Reading the interface between a minibinder and a RES domain protein

The target is a RES domain-containing protein from Chryseolinea serpens, possibly just one domain of it: MHCYRIMQERYATAPYSFSGTAKRWNPRGSNMFYAASSAALAQLEYLCIRGHVVGTQAWRMVIYEIRDETSIGEINPARLPGDWNALPHRLITQEIGKQWLASSDSPFLKVPSARLHLQFFPAEFNLLINPDFPELRNLLTVSDTVPFSFLLNA

The starting binder has 68 residues: MTLYEQVRADPGQNAQWVEYAITKLEDAKDFLDDTTNGAGDDRAAEILISEALGILEGVAENIRRRLQ

A model of the two together, with the target as the first chain:
Amino acid sequence: MHCYRIMQERYATAPYSFSGTAKRWNPRGSNMFYAASSAALAQLEYLCIRGHVVGTQAWRMVIYEIRDETSIGEINPARLPGDWNALPHRLITQEIGKQWLASSDSPFLKVPSARLHLQFFPAEFNLLINPDFPELRNLLTVSDTVPFSFLLNA
Amino acid sequence: MTLYEQVRADPGQNAQWVEYAITKLEDAKDFLDDTTNGAGDDRAAEILISEALGILEGVAENIRRRLQ
Repeated sequence: MHCYRIMQERYATAPYSFSGTAKRWNPRGSNMFYAASSAALAQLEYLCIRGHVVGTQAWRMVIYEIRDETSIGEINPARLPGDWNALPHRLITQEIGKQWLASSDSPFLKVPSARLHLQFFPAEFNLLINPDFPELRNLLTVSDTVPFSFLLNA
Repeated sequence: MTLYEQVRADPGQNAQWVEYAITKLEDAKDFLDDTTNGAGDDRAAEILISEALGILEGVAENIRRRLQ
């Protein structure tokens, strides 16, 4: 299967890199990055977070291929509180991502997107990715890196 | 609703709001450091800094009201 990540052009030459900033599913200092299940979801995630600044940057869409889909974990959405998708990011979802990363059980974890109603999970998802998982580059390959812009005036 | 107003309505989450403001400031720093567009993207950085300030002002006011 494929997954999708929008990166600033200057970072796209390092497609397995991560910032370590706190996000919905990780506290500060976590060694993970995120991809979306579709190019459309990747765009929606970015526009909801940074919509007013996206027109001023050079972007790339990094397209990954997951070689073995049996390696993909999936969160149980019954574990989520009703406010899992709120701002500010909740400690409970950050703890879920931290515990998954520490377990080293899988290189990939499907999580719901806060942009979509929960009943669309797991048909639509974000993917947490452990770049330090053993042999990850055999499991997750870059199939393409394409110039990207947000088509907001179409 | 402004970020200030969201923070003021949510005093139990001050620490997580501060963390979110820090993330916005880290992003602003990245836009100032990106020389692909010349001397950096001052407009993008200004917007992110203003949002972080709104959050931090809300947190500060929540703290002040707790001390009254």

The site on the target includes a nonpolar patch around L87 and P88, the arginines R10, R28, R50 and R90, and a stretch from H52 to Q57. The binder meets it mainly with helices 2 and 3. All structures and binding effects here are model predictions, so experiments might disagree. Each step mutates the best design so far and is compared with it.

Step 1. In binder helix 2, D27 forms a salt bridge with target R50, while D30 pairs with R10 and hydrogen-bonds to Y11. Binder loop residue D34 rests on R10. What do D27Q, D30H and D34M do together?

Result: The trio is predicted to impair binding. Q27 only grazes R50, H30 contacts Q8 and Y11 but not R10, and M34 has no steady partner. Losing the salt bridges is a plausible cause, though no single mutation can be blamed.

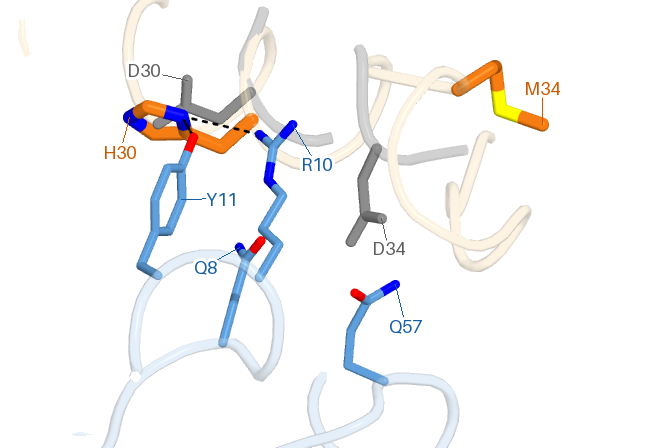
D30H and D34M near target Q8, R10, Y11 and Q57, with old side chains gray, new ones orange and target residues blue. Each close-up shows one of several predicted models, with close polar atoms joined by dashes; the text follows the consensus of the predictions, so the two can differ.

Step 2. How does D34E fare, lengthening the loop acid that rests on target R10?

Result: It is predicted to be tolerated, without gain. E34 loses steady contact, but binder D33 gains a salt bridge with R10, perhaps compensating.

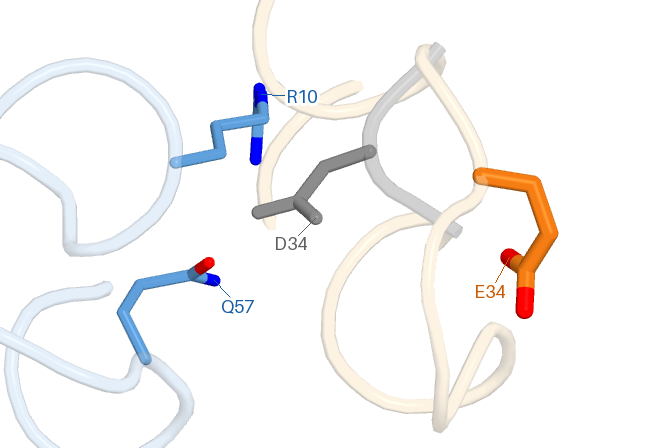
D34E with target R10 and Q57.

Step 3. Binder Y20 lies against target L87 and H89, E26 touches T21 and pairs with R28, and D41 in helix 3 hydrogen-bonds to T56 and Q57. What follows from Y20H, E26D and D41L?

Result: The combination is predicted to be very damaging. The binder can no longer be placed reliably, so there are no new contacts to interpret. Disturbing several parts of the interface at once may be too much.

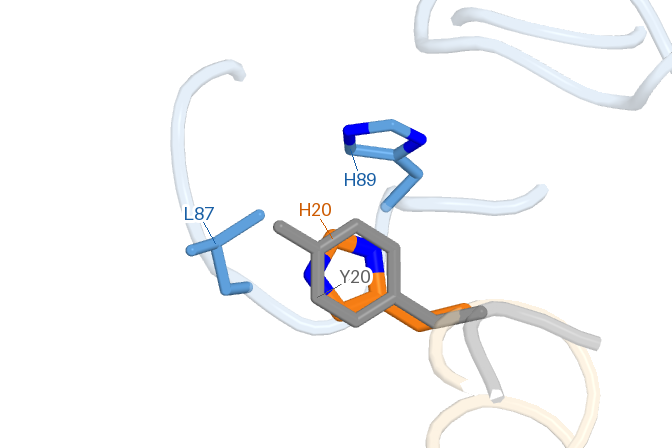
Y20H with target L87 and H89.

Step 4. A44 in binder helix 3 sits against target V53. What does the larger side chain of A44V do?

Result: Predicted binding is about unchanged. V44 reaches Q57 as well as V53, but binder F31 shifts from V53 to R50 and I47 leaves H52. Contacts seem to be traded rather than added.

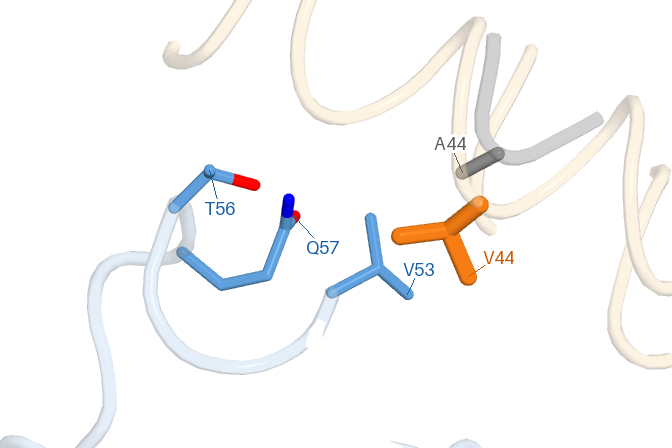
A44V with target V53, T56 and Q57.

Step 5. Binder W17 and Y20 cover target L87, P88 and H89, while L48 in helix 3 skims H52. What happens with W17R, Y20V and L48H?

Result: These are predicted to be very harmful, and no dependable binding arrangement emerges. Taking both aromatic rings off a nonpolar patch is a likely cause, but their effects cannot be separated from that of L48H.

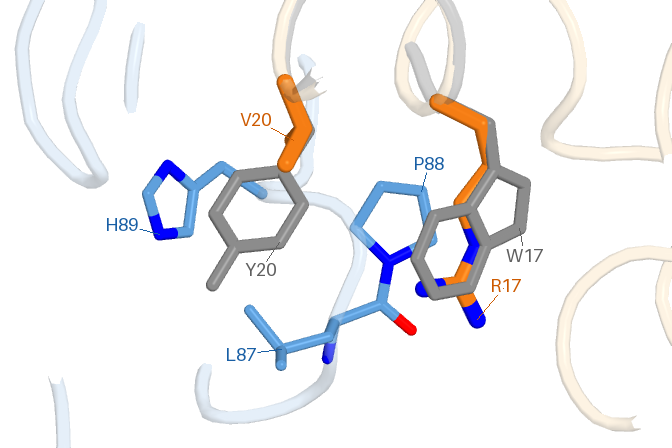
Y20V and W17R, laid onto the earlier design's pose, with target L87, P88 and H89.

Step 6. What about Y20E alone, exchanging the ring on target L87 and H89 for an acid?

Result: It is predicted to impair binding. E20 touches P88 and hydrogen-bonds to H89 but gives up L87. Polar bonds apparently do not replace a broad ring covering a leucine.

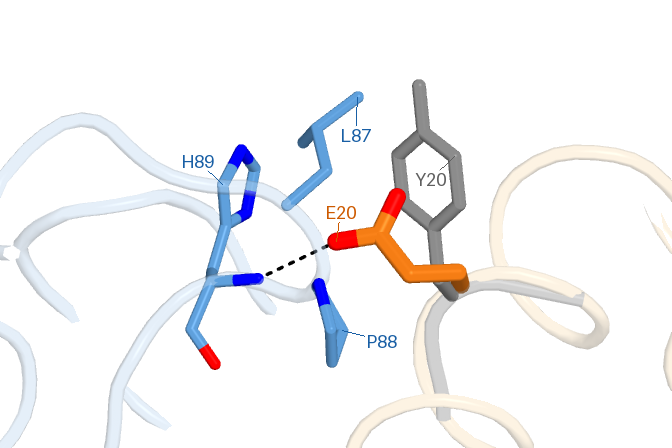
Y20E with target L87, P88 and H89.

Step 7. Binder loop residue D10 lightly brushes target L87, P88 and R90. What does removing its charge with D10N do?

Result: The mutation is predicted to be harmless. N10 has no steady partner, and the position seems peripheral.

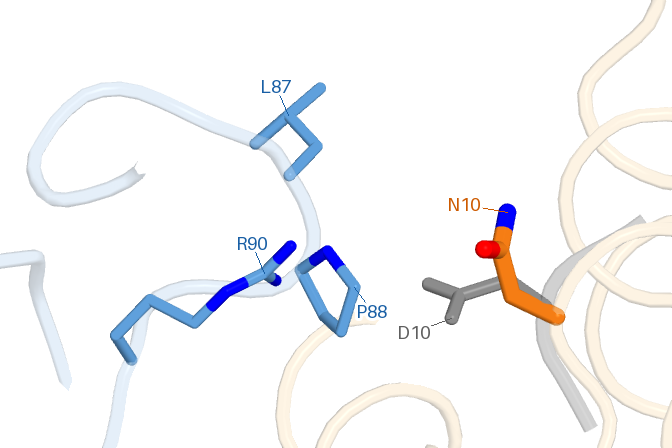
D10N with target L87, P88 and R90.

Step 8. E19 in binder helix 2 touches target A22 and forms a salt bridge with R28. How does E19P fare?

Result: It is predicted to be tolerated, although proline often strains helices. P19 barely reaches A22 and loses R28, suggesting that this salt bridge is dispensable here.

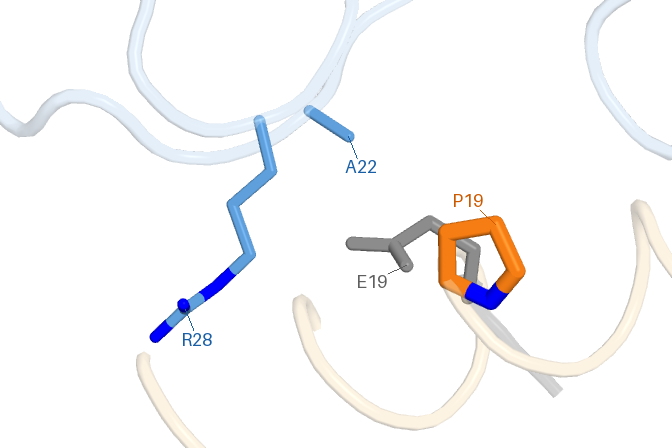
E19P with target A22 and R28.

Step 9. I47 in binder helix 3 leans on target H52. What comes of introducing a charge with I47E?

Result: Predicted binding hardly moves. E47 lies against V53 instead, and binder F31 loses that contact. The position does not seem to require a nonpolar residue.

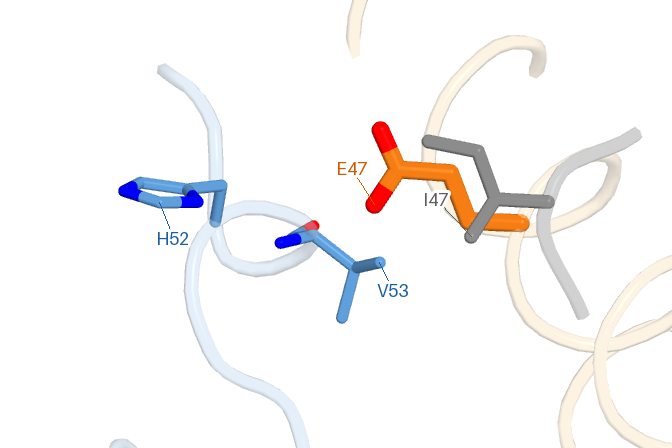
I47E with target H52 and V53.

Step 10. Q16 in binder helix 2 touches target P88 and L91 and hydrogen-bonds to Q94 and the H89 backbone. What does Q16M do?

Result: The swap is predicted to be harmless. M16 keeps the packing without the hydrogen bonds, while binder E19 trades its R28 salt bridge for a bond to Q94. A flexible chain of similar size may suffice.

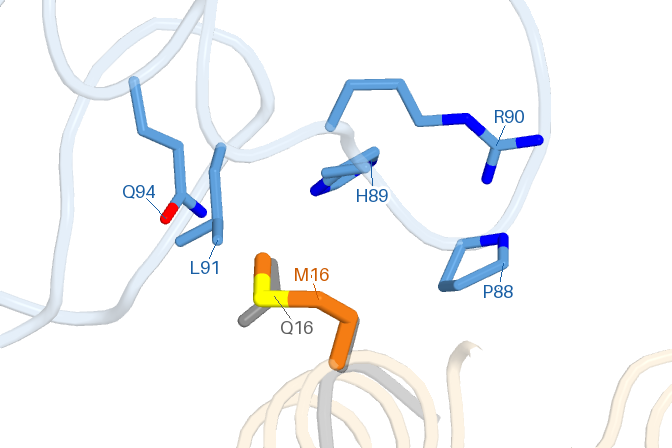
Q16M with target P88, H89, R90, L91 and Q94.

Step 11. What if I47F puts a ring where the isoleucine meets target H52?

Result: This too is predicted to be tolerated. F47 touches both H52 and V53, but binder F31 again loses V53, so the extra bulk may merely redistribute packing.

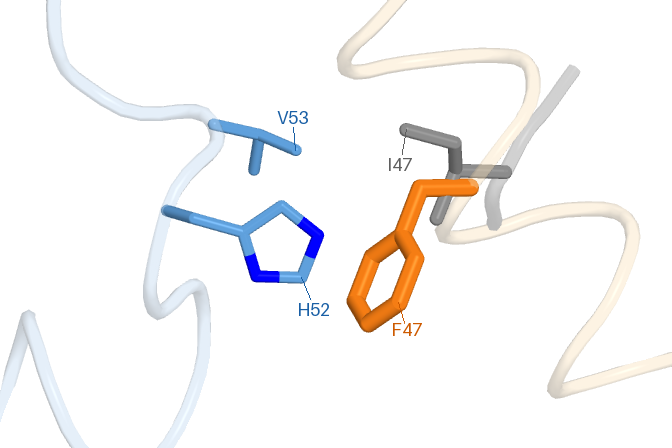
I47F with target H52 and V53.

Step 12. Binder D41 lies against target T56 and hydrogen-bonds to it and to Q57. What is the effect of its neutral counterpart, D41N?

Result: D41N is predicted to improve binding and is carried forward. N41 keeps only the bond to Q57, so added contacts do not explain the gain. An amide may cost less to bury than a charge beside these neutral residues.

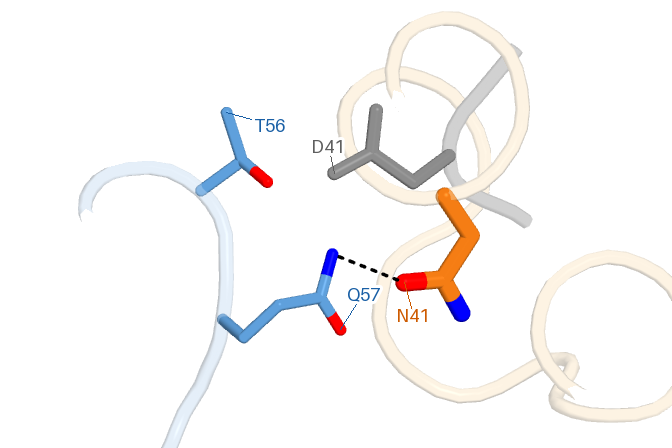
D41N with target T56 and Q57.

Step 13. Binder Q16 now touches target P88 and still bonds to H89 and Q94. How does Q16Y fare?

Result: It is predicted to be severely damaging. Y16 packs against P88 and L91 without the hydrogen bonds. Methionine lost those bonds harmlessly in the earlier design, so the bulky, rigid ring is the likelier problem.

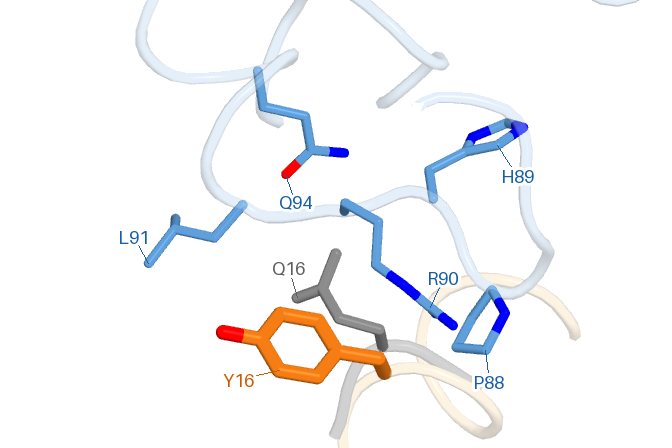
Q16Y with target P88, H89, R90, L91 and Q94.

Step 14. Binder N41 hydrogen-bonds to target Q57. What does the similarly sized but nonpolar N41L do?

Result: The mutation is predicted to impair binding sharply. L41 has no steady partner, and contacts rearrange along binder helix 2. Aspartate and asparagine both bond to Q57, which leucine's side chain cannot do, so that link may help position the binder.

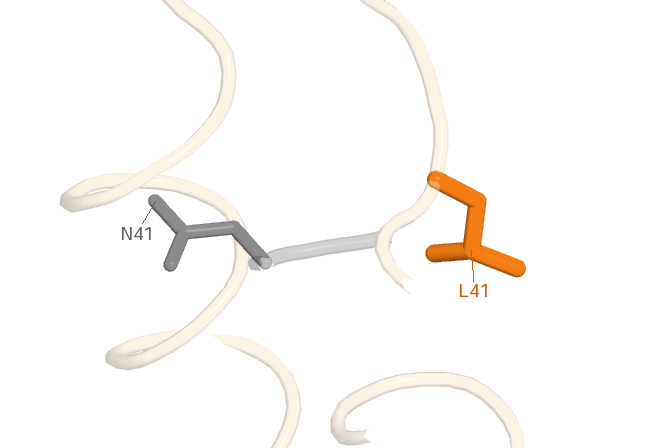
N41L, with the old binder laid onto the new pose and no target residue close enough to draw.

Step 15. In binder helix 2, E19 touches target A22 and pairs with R28, I22 lies against R28, and D33 grazes R10. What do E19M, I22T and D33E do together?

Result: They are predicted to be harmful. M19 touches R28 without a salt bridge, while T22 barely reaches R28 and E33 barely reaches R10. Since E19P was tolerated, reduced packing at position 22 may contribute, but it is not tested alone.

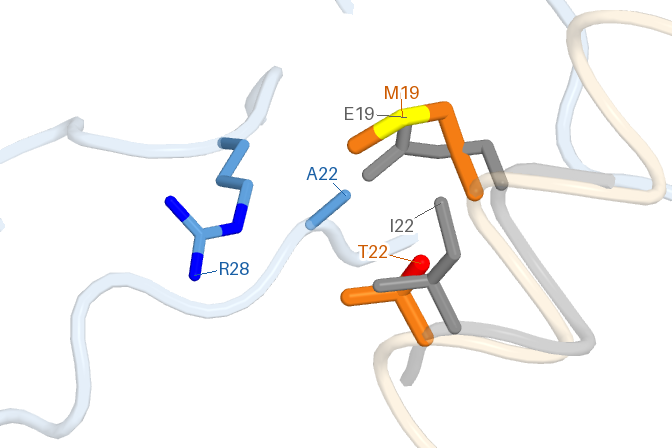
E19M and I22T with target A22 and R28.

Step 16. Binder E26 touches target T21 and forms a salt bridge with R28. What happens when E26A trims it to a methyl group?

Result: E26A is predicted to be advantageous and joins D41N in the best design so far. A26 only brushes T21, which binder T23 now packs against. Alanine favors helices and may let this one settle better, while E19 remains available to pair with R28.

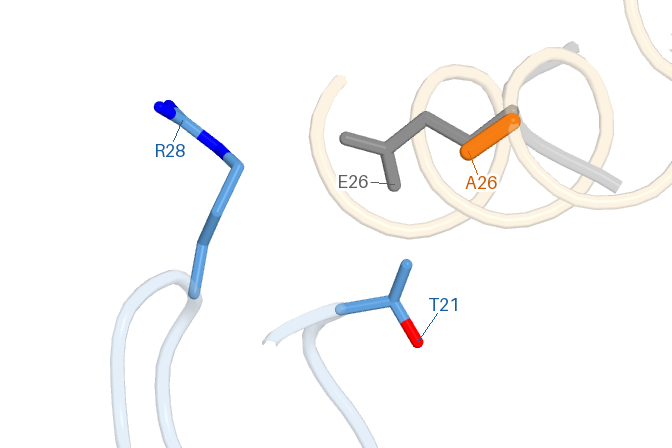
E26A with target T21 and R28.

Step 17. Binder loop residue Q13 rests on target P88. What does Q13D bring?

Result: Predicted binding stays about level, and the mutation is not kept. D13 retains P88 and adds a salt bridge with R90, which may be too exposed to water to add much.

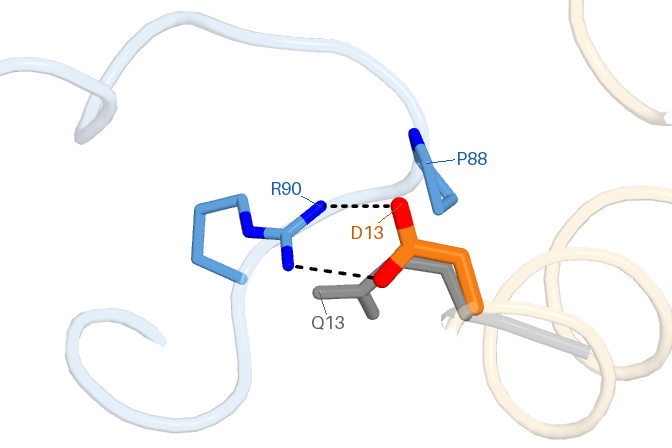
Q13D with target P88 and R90.

Step 18. Binder Q13 rests on target P88, F31 in helix 2 now sits among Q8, R50, Q57 and W59, and A39 in helix 3 has no steady partner. What do Q13D, F31D and A39P do together?

Result: The set is predicted to be helpful, and all three are kept. D13 again pairs with R90. D31 hydrogen-bonds to Q8 and Q57 and takes over the R50 salt bridge from binder D27, while P39 stays out of steady contact. Q13D alone made little difference, so an acid suiting the polar surroundings of position 31, or proline stiffening the start of helix 3, could explain the gain. Neither is isolated.

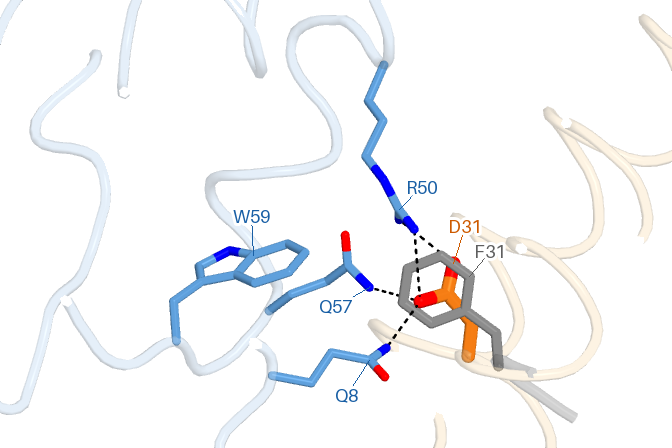
F31D with target Q8, R50, Q57 and W59.

The best design overall carries Q13D, E26A, F31D, A39P and D41N. It is predicted to bind far better than the start, with a confidently modelled interface: MTLYEQVRADPGDNAQWVEYAITKLADAKDDLDDTTNGPGNDRAAEILISEALGILEGVAENIRRRLQ

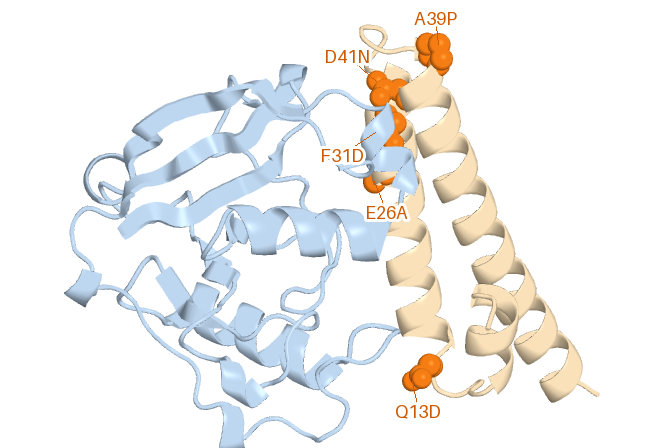
The whole final complex, with the target pale blue, the binder pale orange and side chains that differ from the start as orange spheres.

What does this target want from a binder? The predictions favor aromatic cover for its L87, P88 and H89 patch, supplied by binder W17 and Y20, though only Y20 is tested alone. Beside them, position 16 suits a slender, flexible chain such as glutamine or methionine. Position 41 favors a neutral hydrogen-bonding amide facing target Q57, and position 26 favors alanine over glutamate near target T21.

The best design also sets binder D30 against target R10 and Y11, D31 against Q8, R50 and Q57, and I22 against R28, although these are supported only by grouped mutations. Binder positions 10, 13, 19, 34, 44 and 47 accept the single changes tried. The predictions argue against an acid at 20, a bulky ring at 16 and leucine at 41. They also caution against prizing every salt bridge: adding one at 13 changes little, and giving one up at 26 improves predicted binding.